# Fitting a minibinder to the bS18 acetyltransferase

This site poses a problem of mixed chemistry: hydrophobic side chains lie on exposed strands, among arginines and acidic residues. A binder has to cover the greasy surface without stranding a charge. The target is [ribosomal protein bS18]-alanine N-acetyltransferase from Pseudomonadota, and the binder is a 77-residue miniprotein that presents two helices and loop residues to it. All structures here are modeled, and every binding outcome is a prediction drawn from them, not a measurement.

Target sequence: MRSEDIAWVMCHEPQLYPYPWTAGNFADSLSAGYLCRIVCQGDAPVGYAVMMLILDEAHLLNISVIANAQRQGVGHMLLTLMCDEARALGATQCFLEVRPSNAAALALYERFGFVGIARRRGYYPAPDGREDAIVMRAAL

Starting binder: MLRKNGVTTRETGEAIEVTFKGRTYRLPFSDMEPEFRDNSEYIRVSFAEIWIKAGASPADVSTMMAVLKEFLEIRAQ

Folding the sequences together gives this model.
């Protein structure tokens, strides 16, 4: 992902999430040197992810597949590529946080080998208040 | 309390605190279920989130995390 790609990302990010990342969040991730990747089918971009490495730990901050490419295994492929890169860079574990209401992401993470290790009460904003976060971990 | 590389880590009666470059980051025990208060993985993930949301640079996050990990190893003894 380059700074020029953020315009394309922002065409999709607000349609995928009720509380999307901003263009500034993606720009800050690039400036900070996080692993920011776009996956393509041929020449067509279909997904993107942001991951931070801290010592021997990977922290997956965003993983997204555009609406018309969903349910085609792109999410699993993108997660595999991100975790393979993190492993090659010395990570032995990956952590993430997810809304309990995000059933598609939970199914992806569980199939990949993530397990819930904790729960944060009221972590995320929601239309009628707050939603918990599930903290998940996978061995790499 | 552990102080190393400009990072101070300590446990109070109410929180674990990390201080670096004049800024103190807190993880209150009231934000944790009791069974996670001794879970080093949960504490590390929680501080990573706190630091990222606070806008700490990756270099500063790595410096604080290294000292936090050592503190948590001592705390677990």
């Amino acid at each position: 992902m380059r700074s020029e790609d953020i315009a394309w990302v922002m065409c999709h990010e607000p349609q995928l999430y009720p509380y999307p990342w901003t263009a500034g969040n993606f720009a800050d991730s690039l400036s900070a040197g996080y692993l920011c990747r776009i996956v393509c089918q041929g020449d067509a971009p279909v997904g993107y992810a942001v991951m931070m490495l801290i010592l021997d730990e990977a922290h997956l901050l965003n993983i997204s597949v555009i609406a018309n490419a969903q349910r085609q295994g792109v999410g699993h492929m993108l997660l595999t590529l991100m975790c393979d890169e993190a492993r090659a860079l010395g990570a032995t574990q990956c952590f993430l946080e997810v809304r309990p209401s995000n059933a598609a992401a939970l199914a992806l993470y569980e199939r990949f080998g993530f397990v819930g290790i904790a729960r944060r009460r009221g972590y995320y904003p929601a239309p009628d208040g707050r939603e918990d976060a599930i903290v998940m971990r996978a061995a790499l | 309390m552990l102080r190393k590389n400009g990072v101070t880590t300590r446990e109070t009666g109410e929180a674990i605190e990390v201080t670096f470059k004049g800024r103190t980051y807190r993880l209150p025990f009231s934000d944790m279920e009791p069974e996670f208060r001794d879970n080093s993985e949960y504490i590390r993930v929680s501080f990573a989130e706190i630091w990222i949301k606070a806008g700490a640079s990756p270099a500063d996050v790595s410096t604080m995390m290294a000292v936090l990990k050592e503190f948590l190893e001592i705390r677990a003894q």

Each trial alters the baseline, the best binder so far, and is compared with it.

## Trial 1

Glycine in place of Glu33, tryptophan in place of Phe36, aspartate in place of Ser46 and tyrosine in place of Glu49 together rank worse. The original residues, two in a loop and two on the first helix, meet target Arg121, Ala118, Arg120 and Tyr123, respectively. The variant cannot be placed reliably, and no single substitution can be blamed.

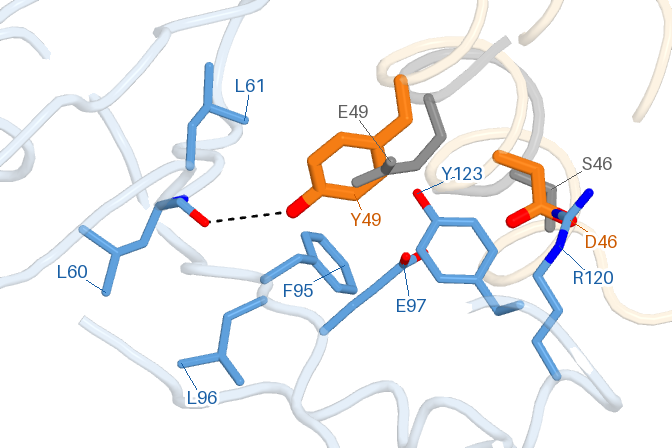
Tyrosine in place of Glu49 and aspartate in place of Ser46 near target Glu97, Arg120 and Tyr123, with old side chains gray, new ones orange and target residues blue. Dashes in these pictures mark polar contacts in a single prediction; the text goes by what most predictions agree on, which may be fewer bonds.

## Trial 2

Lysine in place of Glu33 is predicted to weaken binding. The loop glutamate forms a salt bridge with target Arg121, whereas the lysine variant has no dependable binding geometry. Repulsion between positive charges is a plausible cause.

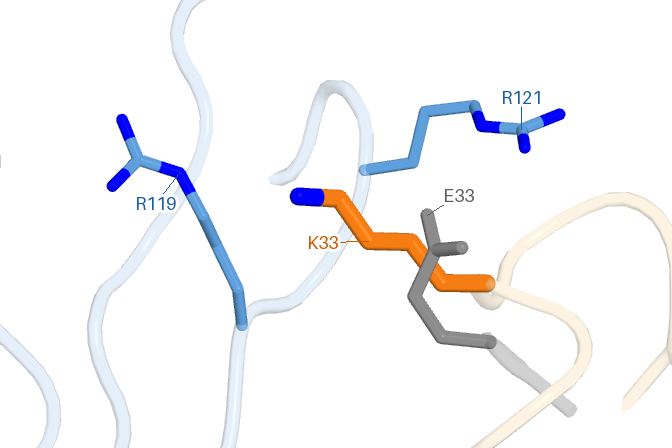
Lysine in place of Glu33, beside target Arg119 and Arg121.

## Trial 3

Histidine in place of Glu33 is predicted to be neutral. It gives up the salt bridge, but rests against target Arg119 and hydrogen-bonds to target Asp132, while binder Asp31 gains a backbone hydrogen bond with target Arg121. The bridge therefore seems replaceable by other polar contacts, though Glu33 stays.

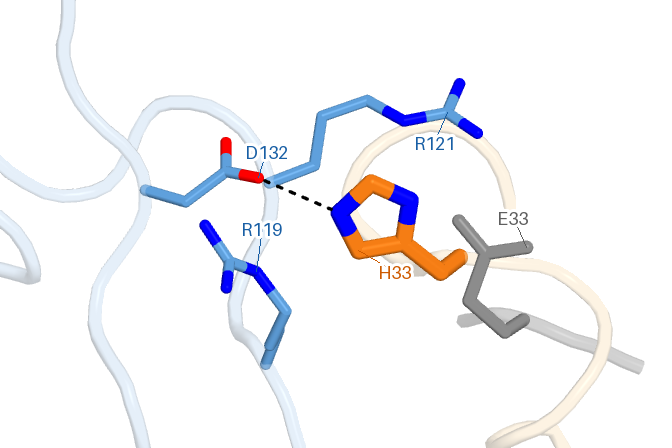
Histidine in place of Glu33, with target Arg119, Arg121 and Asp132.

## Trial 4

Arginine in place of Ile52 is predicted to strengthen binding greatly, and enters the baseline. From the first helix, isoleucine reaches only target Met52, while arginine also lies against target Tyr34 and Leu61. No salt bridge appears, so its long side chain probably helps by covering more surface. Elsewhere, binder Glu49 loses a close approach to the like-charged target Glu97, and binder Pro58 eases off target Ala32.

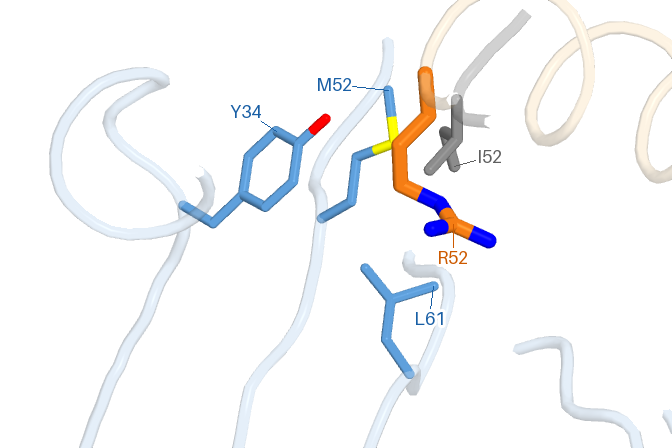
Arginine in place of Ile52, with target Tyr34, Met52 and Leu61.

## Trial 5

Leucine in place of Pro58 ranks better and is carried forward. On the second helix, proline only grazes target Ala32, whereas leucine contacts target Gly33, Tyr34 and Met52. It likely extends the packing over the patch that binder Arg52 already touches.

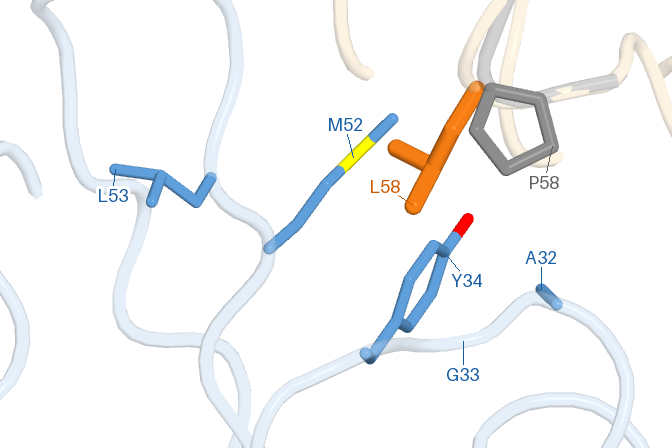
Leucine in place of Pro58, near target Ala32, Gly33, Tyr34 and Met52.

## Trial 6

Methionine in place of Ser46 is predicted to be harmless, without improving the baseline. This first-helix position trades a hydrogen bond to target Arg120 for packing against the same residue, apparently an even exchange. Serine remains.

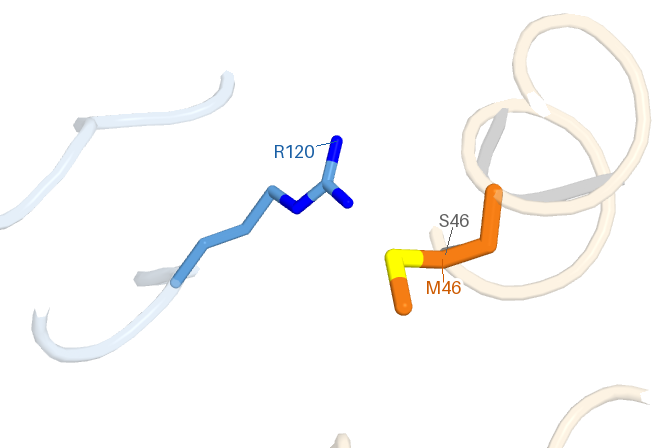
Methionine in place of Ser46, beside target Arg120.

## Trial 7

Tryptophan in place of Glu33, methionine in place of Arg52, leucine in place of Val61 and tryptophan in place of Ala66 are predicted to be strongly deleterious together. No trustworthy complex emerges. Losing the arginine's reach to target Tyr34 and Leu61 is a reasonable suspect, but the added bulk elsewhere could matter as much.

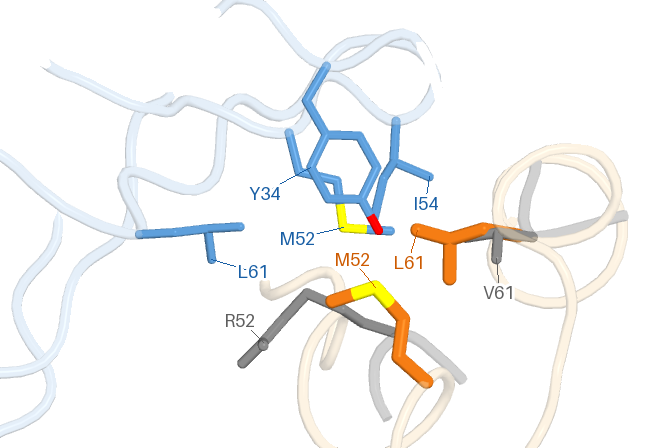
Leucine in place of Val61 and methionine in place of Arg52, overlaid on the baseline pose near target Tyr34, Met52, Ile54 and Leu61.

## Trial 8

Methionine in place of Val61 ranks about the same and is not adopted here. Both side chains reach from the second helix to target Met52 and Ile54. Binder Ala66 gains contact with target Leu55 while binder Leu58 loses target Met52, and such small shifts may cancel.

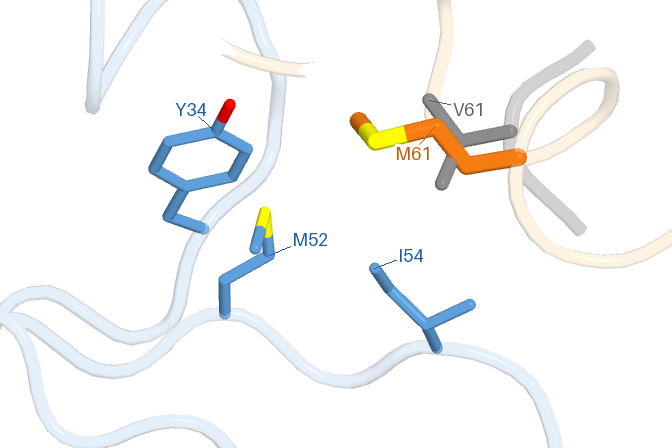
Methionine in place of Val61, with target Tyr34, Met52 and Ile54.

## Trial 9

Arginine in place of Lys69 is predicted to leave binding essentially unchanged, so lysine stays. The second-helix salt bridge to target Asp56 persists, joined by another to target Glu57 and contact with target Leu55. These additions do not explain the flat result.

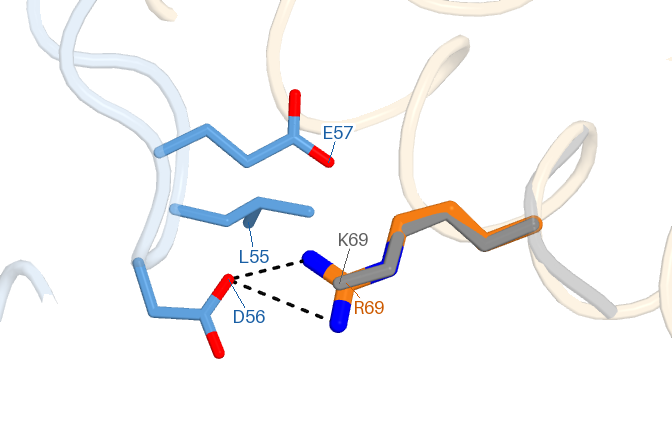
Arginine in place of Lys69, with target Leu55, Asp56 and Glu57.

## Trial 10

With arginine in place of Ala48, arginine in place of Glu49, histidine in place of Leu58 and leucine in place of Met65, the binder ranks far worse. Its Arg48 pairs with target Glu57, and its Leu65 keeps methionine's partners. However, position 49 loses its salt bridge to target Arg120, and His58 leaves the target's Tyr34 patch for Ile54 and the Leu53 backbone. Either the charge reversal or the lost packing could outweigh the gains.

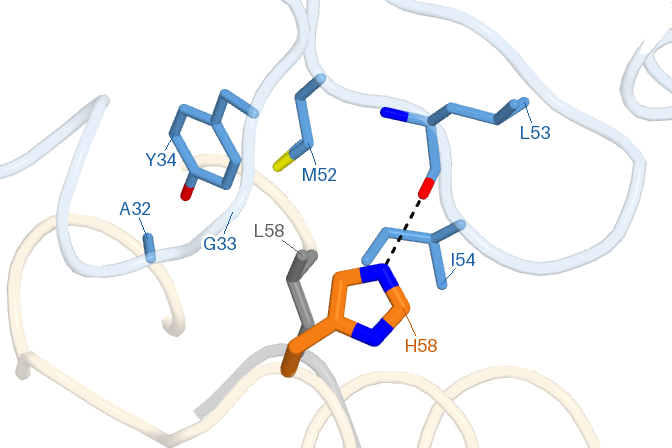
Histidine in place of Leu58, near target Gly33, Tyr34, Met52, Leu53 and Ile54.

## Trial 11

Tyrosine in place of Glu41 is predicted to weaken binding sharply. This first-helix glutamate lies against target Phe95 and Ile117 and forms a salt bridge with target Arg137. The variant finds no convincing pose, perhaps because the ring adds bulk while removing the charge.

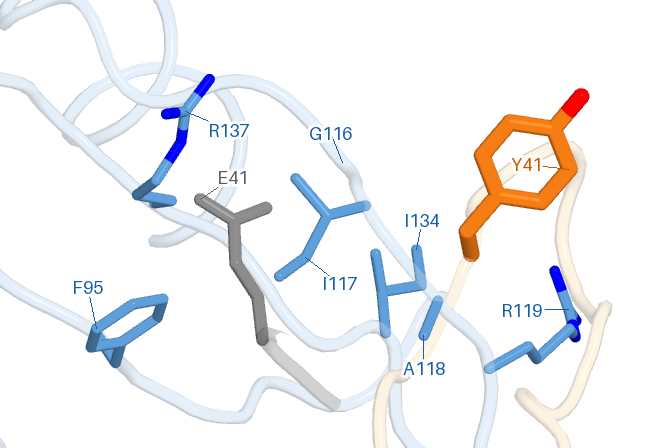
Tyrosine in place of Glu41, overlaid on the baseline pose near target Phe95, Ile117 and Arg137.

## Trial 12

Asparagine in place of Phe36, leucine in place of Tyr42, methionine in place of Val61 and proline in place of Ala66 are predicted to be beneficial together, and all four join the baseline. In the binder's loop, Asn36 exchanges aromatic packing for a hydrogen bond to the backbone of target Arg119. Its Leu42 retains tyrosine's contacts with target Ala118, Arg120 and Val135, and its Met61 retains valine's.

Binder Pro66 settles against target Leu55 as binder Met65 leaves it, and binder Ala48 now meets target His59. Methionine at 61 is predicted to be neutral alone, so the gain presumably involves the other substitutions, whose shares cannot be separated.

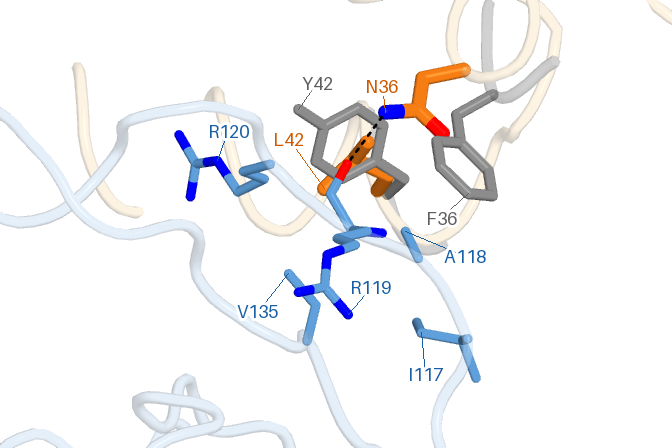
Leucine in place of Tyr42 and asparagine in place of Phe36, with target Ala118, Arg119, Arg120 and Val135.

## Trial 13

Aspartate in place of Glu41 ranks level with the baseline, which keeps glutamate. The shorter acid loses target Ile117 but still touches target Phe95 and pairs with target Arg137, suggesting that charge matters more than length.

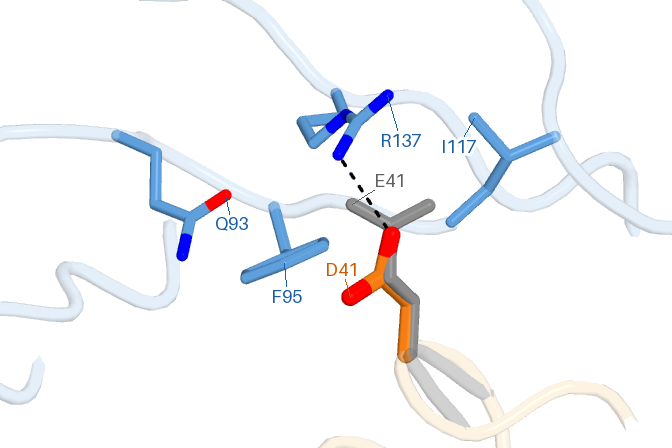
Aspartate in place of Glu41, with target Phe95, Ile117 and Arg137.

## Trial 14

Methionine in place of Glu41, tryptophan in place of Leu58, phenylalanine in place of Met61 and arginine in place of Ser62 are predicted to be very harmful as a set. Binder Met41 preserves the packing but cannot form the salt bridge to target Arg137. Binder Trp58 shifts from target Gly33 and Tyr34 to Leu53, and binder Arg62 lacks serine's steady contact with target Leu55. Any of these losses may contribute.

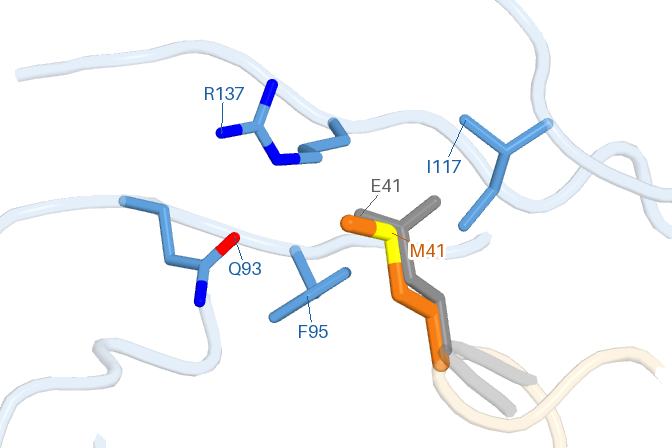
Methionine in place of Glu41, with target Phe95, Ile117 and Arg137.

## Trial 15

Tryptophan in place of Met61 ranks far worse. It still touches target Met52 and Ile54, but binder Ala48 loses target His59 and binder Met65 loses target Ile54. The rigid indole may prop both helices away from the strands.

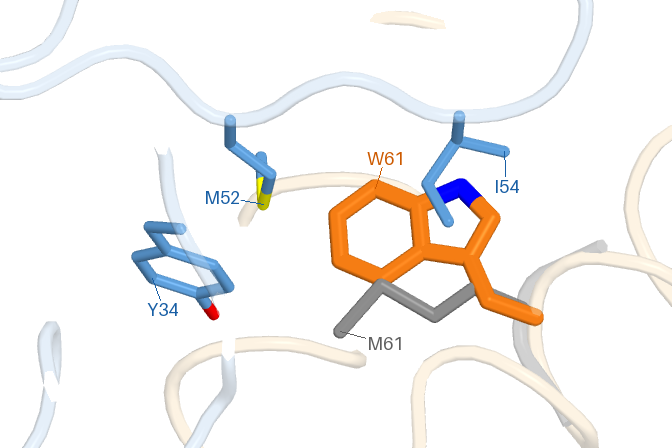
Tryptophan in place of Met61, with target Tyr34, Met52 and Ile54.

## Trial 16

Glutamate in place of Leu42 is predicted to weaken binding severely, and the variant's placement is uncertain. Leucine, like tyrosine before it, covers target Ala118, Arg120 and Val135. Despite the nearby arginine, burying a carboxylate against this largely nonpolar surface is probably costly.

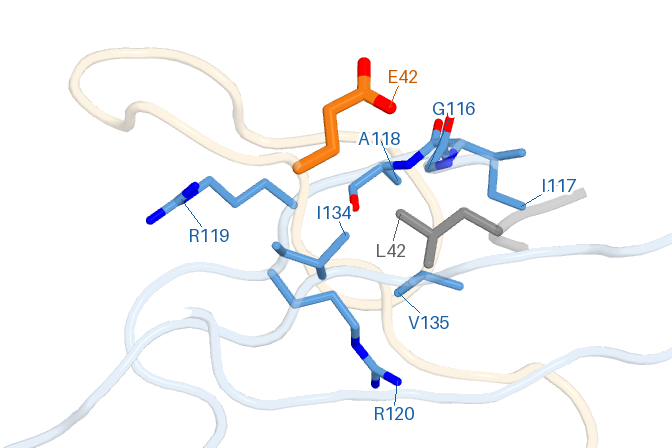
Glutamate in place of Leu42, overlaid on the baseline pose near target Ala118, Arg120 and Val135.

## Trial 17

Glutamate in place of Asn39, glycine in place of Arg44, lysine in place of Arg52 and glutamine in place of Leu58 together rank much worse. The original residues supply a hydrogen bond to the backbone of target Ile117, a salt bridge to target Glu57 and packing around target Tyr34. Without a credible pose for the variant, it is unclear which of these fails.

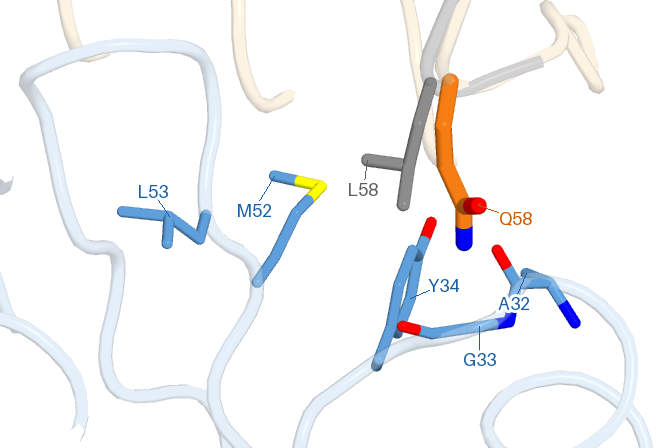
Glutamine in place of Leu58, overlaid on the baseline pose near target Gly33, Tyr34 and Met52.

## What the target wants

The best design comes from trial 12 and carries Asn36, Leu42, Arg52, Leu58, Met61 and Pro66. It ranks far better than the start, and its interface is predicted with confidence.

Final binder: MLRKNGVTTRETGEAIEVTFKGRTYRLPFSDMEPENRDNSELIRVSFAEIWRKAGASLADMSTMMPVLKEFLEIRAQ

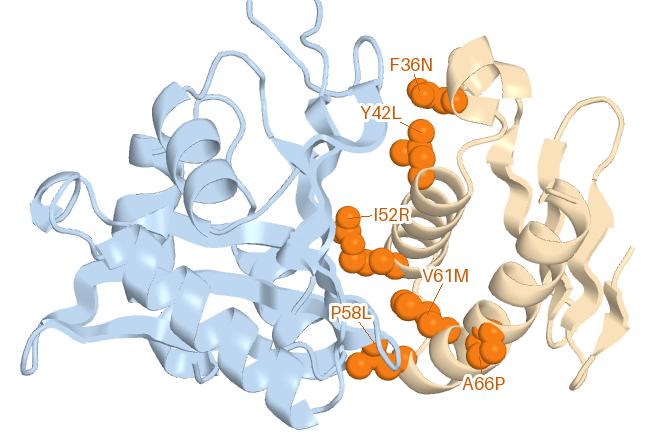
The final complex, with the target pale blue, the binder pale orange and side chains that differ from the start as orange spheres.

The predictions most clearly favor covering the surface around target Tyr34, with a long arginine at binder position 52 and leucine at 58. They also favor an acid of either length at 41, facing target Arg137, a hydrophobic side chain at 42, over target Ala118 and Val135, and valine or methionine at 61, against target Met52 and Ile54.

Binder positions 33, 46 and 69 allow some variation. The binder's Asn36 and Pro66, and its salt bridges from Arg44 and Glu49, are supported only by combined substitutions. The predictions argue against lysine at 33, tyrosine at 41, glutamate at 42 and tryptophan at 61, which suggests avoiding like charges, buried acids and rings that displace a charge partner or crowd the strands.